# A nanobody against a DUF3572 protein, one mutant at a time

The starting design is a nanobody that rests its three binding loops, the CDRs, on a mostly helical surface of a DUF3572 domain-containing protein from Rhodobacterales. Every structure and outcome described here is computed, and none is measured.

Target sequence: MERQDIAQTRALQALGWLAGQDGLLDGFLHMSGASLADLRAQAQEPAFLASVLDFILQQDDWVIDCAQALGVAPQEIVDARAILGGGDLRHWT

Starting nanobody: QLQLVESGGGLVQAGGSMRLSCAASRNIRNDVVGWHRQAPGKQRELVAKIFREFSVYADSVKGRFTISRDNTKNTVYLQMNSLKVEDTAVYYCAAAELGSTEPYWGQGTQVTVSS

Predicted complex (target, then binder):
């Protein structure tokens, strides 16, 4: 599996997790300007998936909760974002 | 353990349609399920994958192929329309559990598109 494919899979899984988080989902939709319908329509777009991960990465406890639900280490969420967004020049804490 | 059995392949004329099925031996509701293909002399490539209600497609098949699933039958489908000769390949079903990068693979089904 190529790194890009794995990163896309992680982002798709994270989107699925976010879609089940009523409060966080509302926050994402408000911040991004996206509608609920956009989740399905844009799920294949790398920029949209990157914005989902950017939203989750704002809070350490959201990253931890998402990673736990997905059965991955939190670092895998960070790594997926880096790969989707080109992975350069961005700093993560 | 998960077993995947592909079916529905065969010979079809260019411009035609075909539907592939991937039957799973257990519930795959929380798996990432995908179709990959390998043409002679080429590397295996992703065609489409689905997780819950979200799906993604390779650029070469967008608008022509649709991935879907029926959780009551533990089955994932690939509807292929407007088939081209370059779609000729062995098509593999793959499913990965959450947290895994090691998918289970089916045996593959041959799709041959004639001009």
């Amino acid at each position: 599996m190529e790194r890009q494919d794995i990163a896309q899979t992680r982002a798709l899984q994270a989107l699925g997790w976010l879609a089940g988080q009523d409060g966080l989902l509302d926050g994402f939709l408000h911040m991004s300007g996206a509608s609920l319908a956009d989740l399905r329509a844009q799920a294949q777009e790398p920029a949209f998936l990157a914005s989902v991960l950017d939203f989750i990465l704002q809070q350490d406890d959201w990253v931890i909760d998402c990673a736990q639900a997905l059965g991955v280490a939190p670092q895998e969420i960070v790594d997926a974002r880096a790969i989707l967004g080109g992975g350069d020049l961005r700093h993560w804490t | 353990q998960l077993q995947l059995v592909e079916s529905g392949g065969g010979l079809v004329q260019a411009g035609g349609s075909m539907r592939l099925s991937c039957a799973a031996s257990r519930n795959i509701r929380n798996d990432v399920v995908g179709w990959h293909r390998q043409a002679p002399g080429k590397q295996r490539e992703l065609v489409a994958k689905i997780f819950r209600e979200f799906s993604v497609y390779a650029d070469s098949v967008k608008g022509r192929f649709t991935i879907s699933r029926d959780n009551t039958k533990n089955t994932v489908y690939l509807q292929m329309n407007s088939l081209k000769v370059e779609d000729t390949a062995v098509y593999y079903c793959a499913a990965a559990e959450l947290g895994s990068t090691e998918p289970y693979w089916g045996q593959g089904t041959q799709v041959t598109v004639s001009s």

Residues are numbered sequentially along each chain, without an antibody numbering scheme. In CDR2, Lys49 hydrogen-bonds to target Asp5, Gln8 and Thr9, and also forms a salt bridge with Asp5. The nanobody's Phe51, Glu53, Phe54 and Val56 cover a target patch that includes Leu12, Leu15, Leu39, Arg40 and Ala43. Val32 in CDR1 and Leu98 in CDR3 lean on target Gln13, while the backbone of CDR3's Gly99 hydrogen-bonds to that of target Leu70.

## V56I/P103L

What happens with V56I in CDR2 and P103L in CDR3? Predicted affinity rises, and this mutant becomes the parent sequence, the base for further substitutions. Binder Ile56 meets the same target residues as valine, Gln8, Leu12 and Gln44, while binder Leu103 reaches target Met1, where proline had no steady partner. The nanobody's Phe51 and Phe54 also pick up target Gly16 and Ala19, respectively. Extra hydrophobic contact probably helps, though neither substitution can be credited alone.

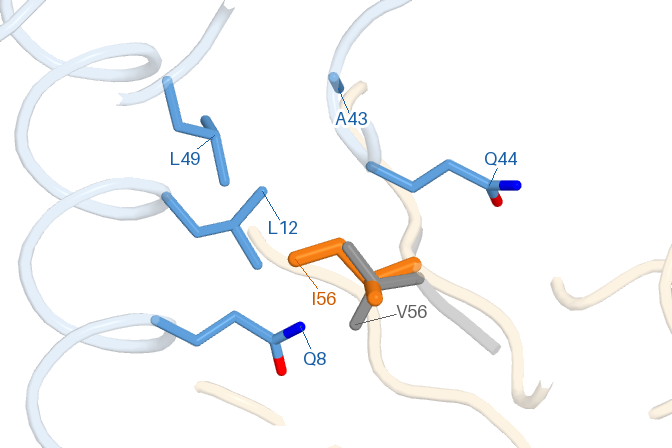
V56I near target Gln8, Leu12 and Gln44, with the old side chain gray, the new one orange and target residues blue. The close-ups each come from a single predicted structure, whose polar contacts are dashed; only those that persist from model to model count as bonds in the text.

## R52I/L98R

How does the nanobody fare with R52I in CDR2 and L98R in CDR3? The modelled interaction gets weaker, so both are dropped. Binder Ile52 settles against target Gly16, but the two CDR2 phenylalanines lose touch with that residue. Binder Arg98 trades leucine's contact with target Leu70 for a hydrogen bond to the neighboring Ala69 backbone. The lost nonpolar contacts may outweigh the gains.

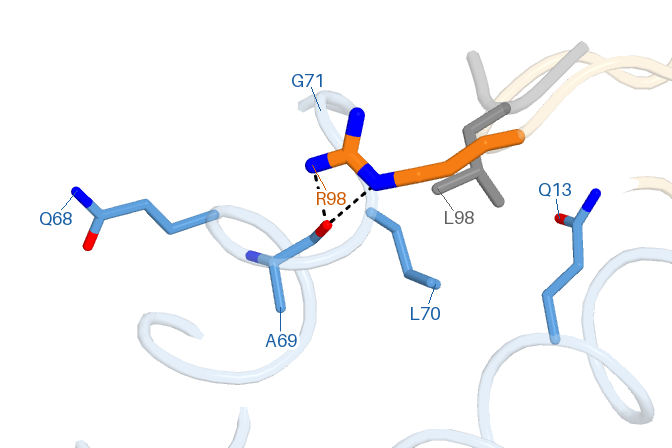
L98R beside target Ala69, Leu70 and Gly71.

## G99S

What does G99S do in CDR3? It is predicted to diminish binding, and glycine stays. Serine touches target Gly71, but the backbone hydrogen bond to target Leu70 disappears. Glycine allows backbone shapes that other residues find costly, and this bond may need one.

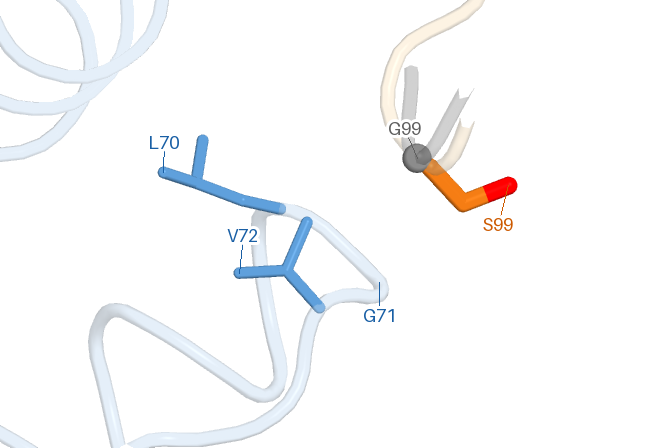
G99S next to target Leu70, Gly71 and Val72.

## F54L

What follows when F54L swaps a CDR2 ring for a branched chain? Predicted affinity falls sharply, so phenylalanine is retained. The ring spans target Leu15, Gly16, Ala19, Leu39, Arg40 and Ala43. Leucine gains target Leu12 but gives up Gly16, Ala19 and Leu39, suggesting that this patch needs a broad side chain. Salt bridges gained to target Asp5 and Arg40 do not compensate.

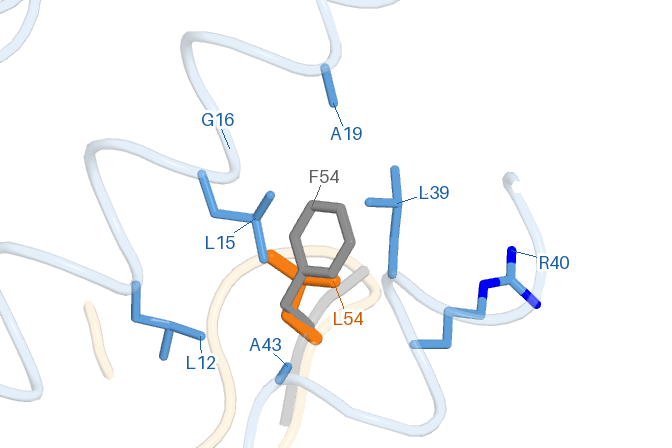
F54L among target Leu15, Ala19, Leu39, Arg40 and Ala43.

## I56T

How does CDR2 respond to I56T? The modelled interface deteriorates badly, and isoleucine stays. No reliable pose emerges, so the new contacts are unknown. Threonine is shaped much like the original valine, which points to its hydroxyl as a poor neighbor for target Leu12.

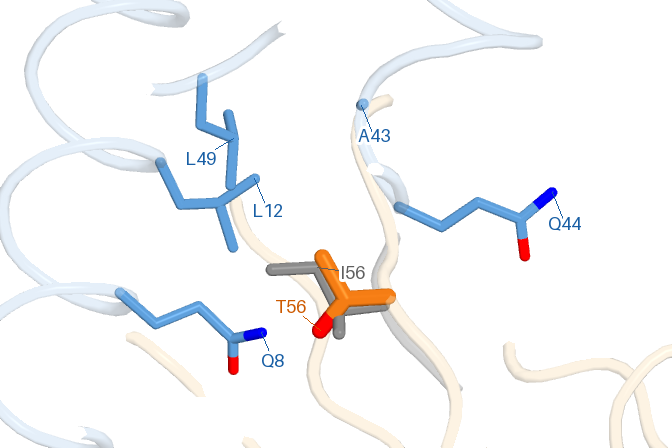
I56T with target Gln8, Leu12 and Gln44.

## I56H

And I56H at the same position? This mutant is expected to be a far weaker binder and is set aside. It cannot be placed on the target with confidence. Histidine's polar ring is plausibly a poor replacement for the hydrocarbon lying against target Gln8, Leu12 and Gln44.

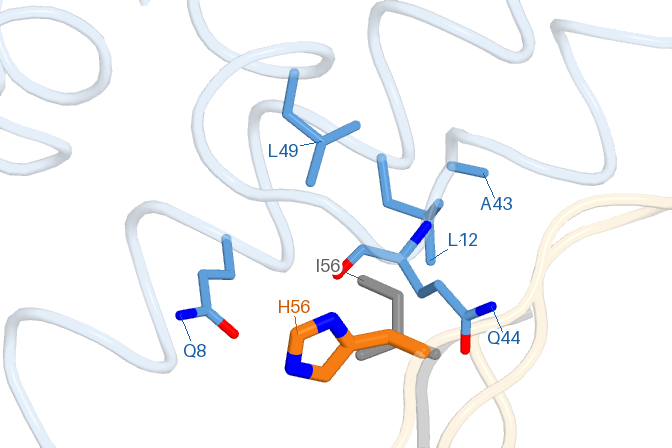
I56H near target Gln8, Leu12, Ala43 and Gln44.

## K49N

What comes of K49N in CDR2? The modelled interaction gets much weaker, leaving the pose uncertain and the parent sequence unchanged. Lysine hydrogen-bonds to target Gln8, Thr9 and the Asp5 backbone. Asparagine can donate hydrogen bonds too, but it is uncharged and probably too short to reach these partners.

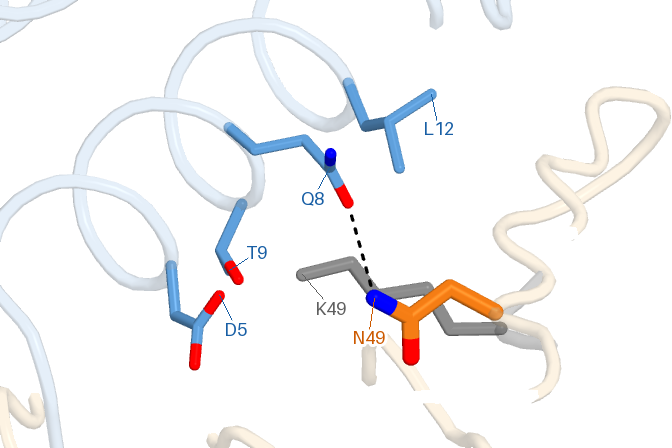
K49N facing target Asp5, Gln8, Thr9 and Leu12.

## I56V/L98D

What if I56V restores the CDR2 valine while L98D adds a charge to CDR3? Predicted affinity holds about level, and the parent sequence stands. Valine keeps isoleucine's partners, while aspartate only grazes target Leu70. The CDR2 phenylalanines lose target Gly16, but binder Ser100 and Thr101 gain target Gln13 and Thr9, respectively, so gains and losses may cancel.

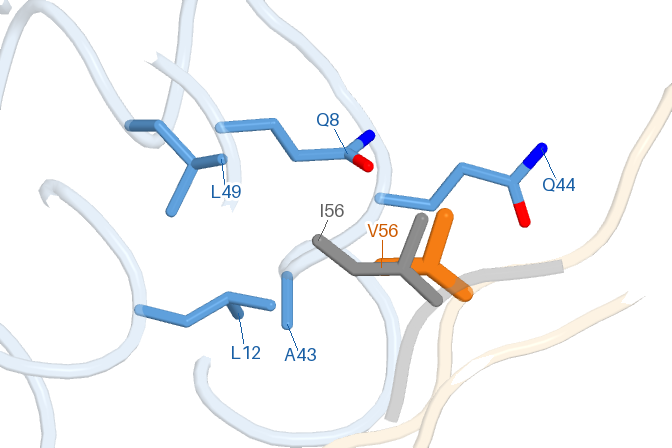
I56V beside target Gln8, Leu12 and Gln44.

## F51I/F54M

How does F51I/F54M, which replaces both CDR2 phenylalanines, turn out? It is predicted to diminish binding greatly and is discarded. The rings together cover a target surface running from Leu12 and Gln13 across to Leu39 and Ala43. Isoleucine and methionine may be unable to match those flat faces, but there is no dependable pose to inspect.

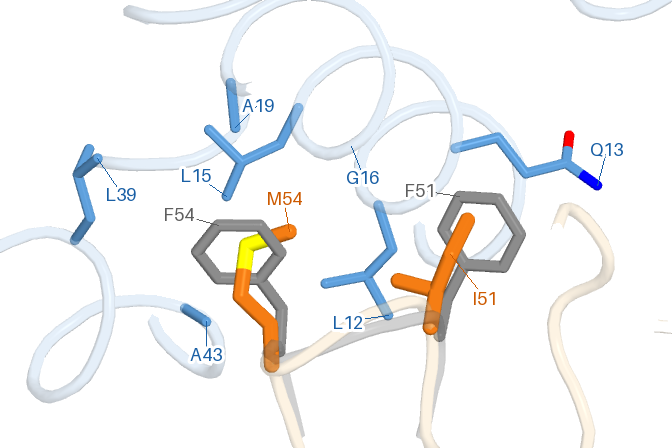
F51I and F54M with target Leu12, Gln13, Leu15 and Leu39.

## G99W

What is the effect of G99W in CDR3? Predicted affinity falls steeply, and glycine again stays. The mutant has no well-defined placement on the target. As with serine, a side chain may disturb the backbone bond to target Leu70, and tryptophan's bulk could add crowding.

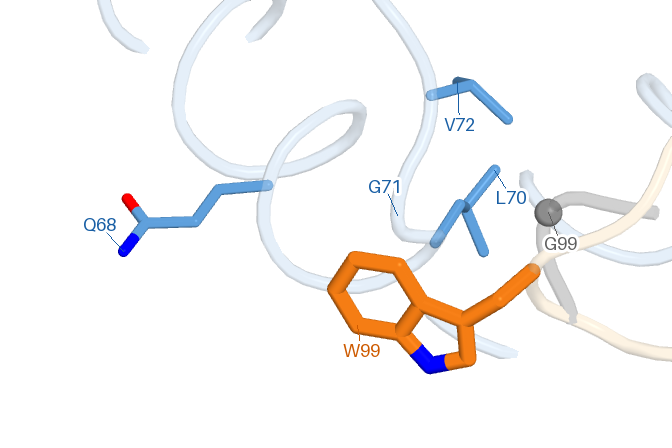
G99W near target Gln68, Leu70, Gly71 and Val72.

## S55A

What happens when S55A removes a hydroxyl from CDR2? The modelled interface improves, and alanine joins the parent sequence. Both serine and alanine merely brush target Ala43 and Gln44, so the contacts do not explain the gain.

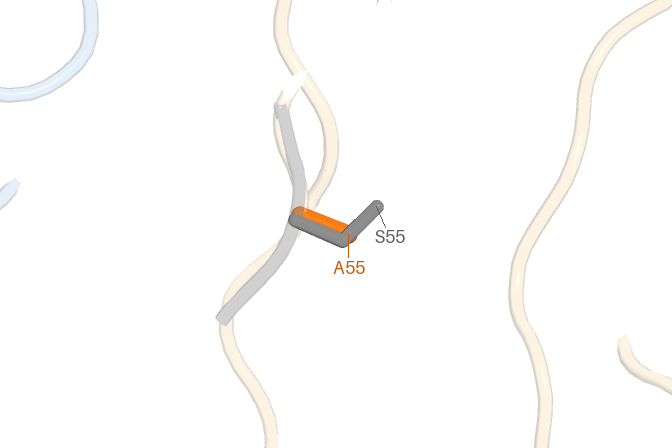
S55A, with no target residue close enough to be drawn.

## K49L/S100I

How do K49L in CDR2 and S100I in CDR3 fare together? The result is expected to be a much weaker binder, with no trustworthy pose, and neither is kept. Leucine cannot make lysine's side-chain hydrogen bonds to target Asp5, Gln8 and Thr9. That reading agrees with K49N, although replacing the small serine near target Arg10 may also contribute.

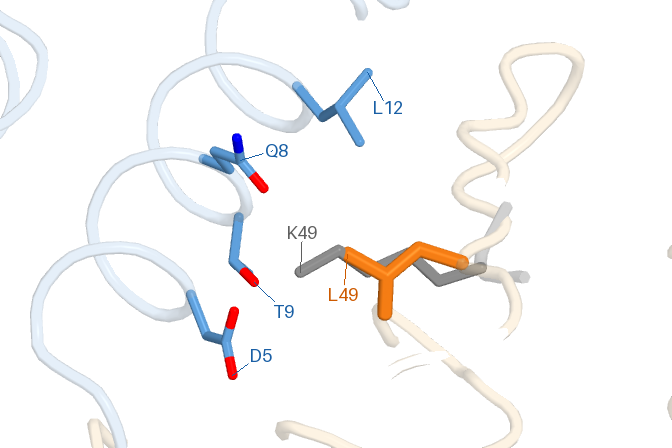
K49L opposite target Asp5, Gln8, Thr9 and Leu12.

## A96L

What does the longer side chain of A96L do in CDR3? It is predicted to boost binding and enters the parent sequence. Alanine has no steady target contact, whereas leucine reaches target Met1, a suitably hydrophobic partner that binder Leu103 already touches. The backbone of binder Ser100 also gains a hydrogen bond to target Arg10, and both additions plausibly help.

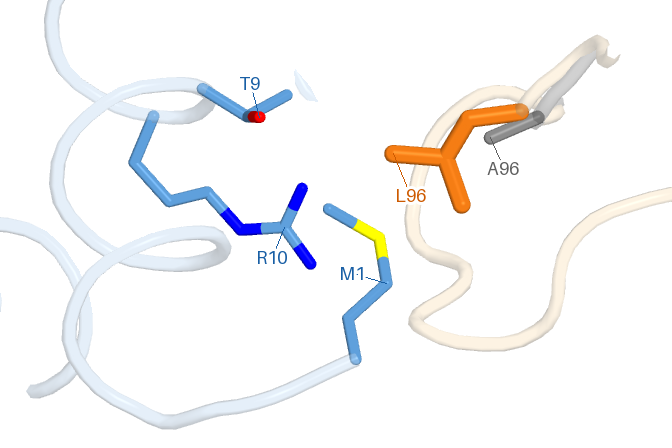
A96L beside target Met1, Thr9 and Arg10.

## Y57S

How does Y57S at the edge of CDR2 turn out? The modelled interaction is essentially unchanged, and tyrosine is retained. Its backbone hydrogen bond to target Gln44 gives way to a glancing contact, and binder Arg52 loses target Gly16. Neither contact appears decisive.

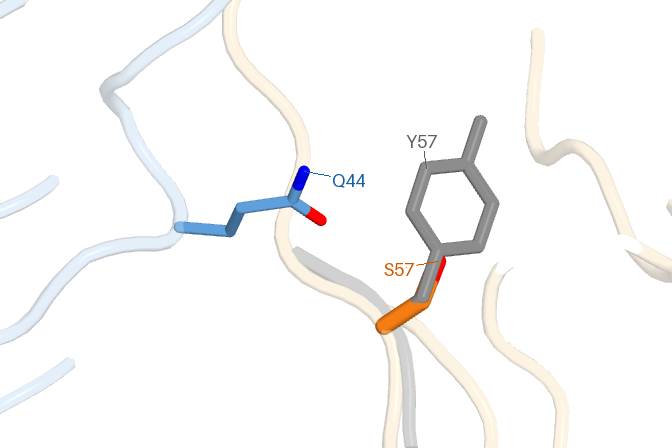
Y57S next to target Gln44.

## L103V

What follows from L103V in CDR3? The modelled interface deteriorates markedly, so leucine stays. Valine, one carbon shorter, no longer reaches target Met1. Binder Ser100 also loses its bond to target Arg10, and binder Thr101 leaves target Ile6, suggesting that leucine helps seat this whole stretch of loop.

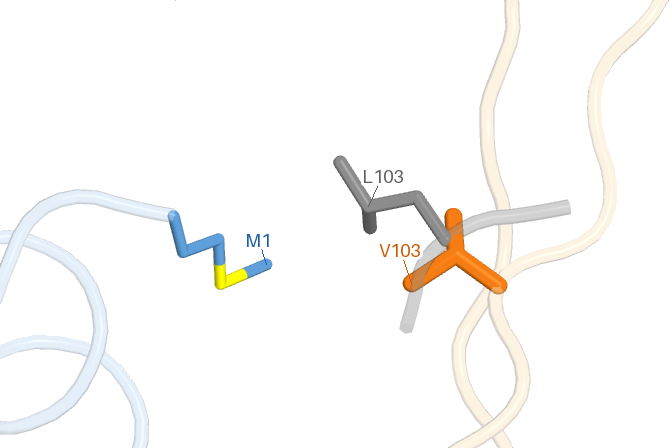
L103V with target Met1.

## L96W/L98P

What does L96W/L98P do to CDR3? Predicted affinity falls a long way, and the pair is rejected. Tryptophan keeps target Met1 and adds Asp5, Ile6 and Thr9. Proline, however, scarcely meets target Leu70, and binder Gly99 loses its backbone bond there. Either proline's rigidity or tryptophan's bulk could be displacing the loop.

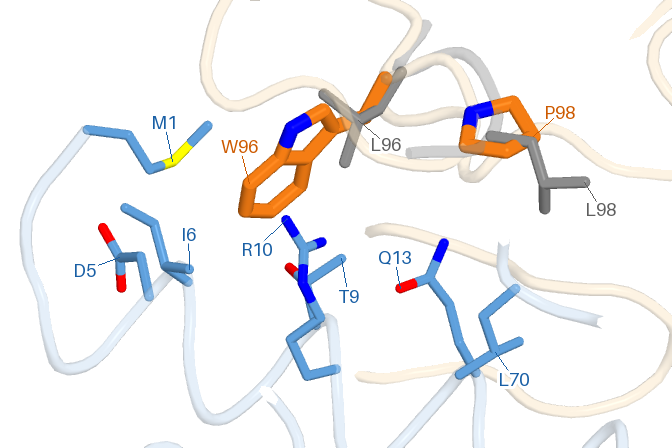
L96W and L98P among target Met1, Asp5, Ile6, Thr9 and Leu70.

## F51V

How does CDR2 take F51V? The modelled interaction gets far weaker, and phenylalanine stays. Valine still touches target Leu12 and Gln13 but misses Gly16. Binder Lys49 and Lys62 also stop resting against target Gln8 and Gln44, respectively, so the ring may help position the surrounding interface.

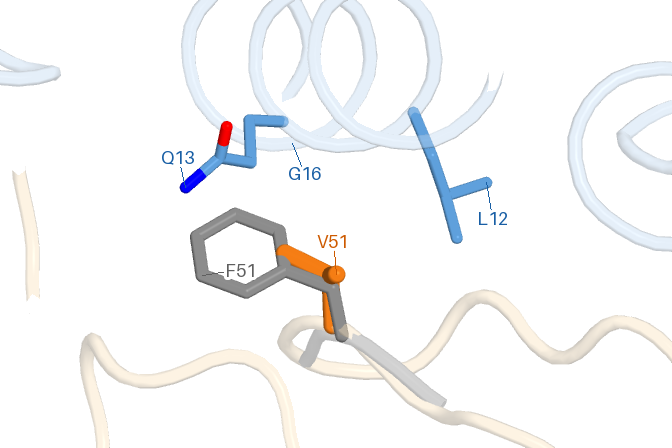
F51V near target Leu12, Gln13 and Gly16.

## The final design: S55A/V56I/A96L/P103L

The best design carries S55A/V56I/A96L/P103L. Its interface is modelled with confidence, and it is expected to be a much stronger binder than the starting nanobody.

Final sequence: QLQLVESGGGLVQAGGSMRLSCAASRNIRNDVVGWHRQAPGKQRELVAKIFREFAIYADSVKGRFTISRDNTKNTVYLQMNSLKVEDTAVYYCAALELGSTELYWGQGTQVTVSS

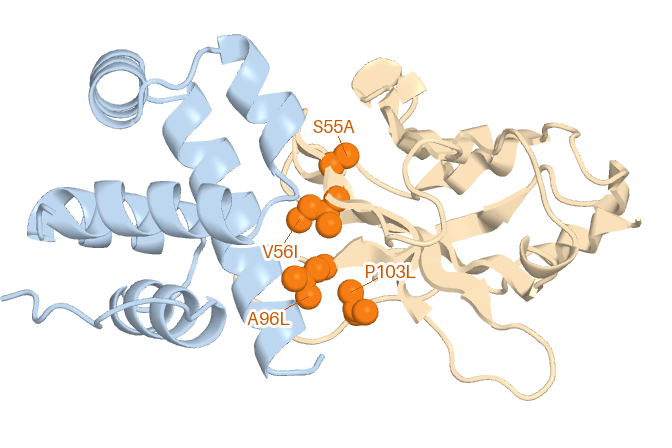
The final complex, with the target pale blue, the binder pale orange and side chains that differ from the start as orange spheres.

## What this target wants from a binder

In CDR2, the predictions favor aromatic rings at binder positions 51 and 54, covering the target surface around Leu12, Gly16 and Leu39. Beside them they favor isoleucine or valine at binder position 56, and a long hydrogen-bond donor, Lys49, facing target Gln8 and Thr9. Alanine is preferred to serine at binder position 55, for reasons that remain unclear.

In CDR3, they favor leucines at 96 and 103 to meet target Met1, and glycine at 99 for the backbone bond to target Leu70. Binder position 98 accepts aspartate alongside I56V, while the mutants carrying arginine or proline there lose predicted affinity.

The predictions argue against shrinking the nanobody's two CDR2 phenylalanines or Leu103, making position 56 polar, replacing Lys49 or adding a side chain at 99. They also suggest that new contacts are a poor trade when the CDR2 rings or the CDR3 backbone lose their hold on the target.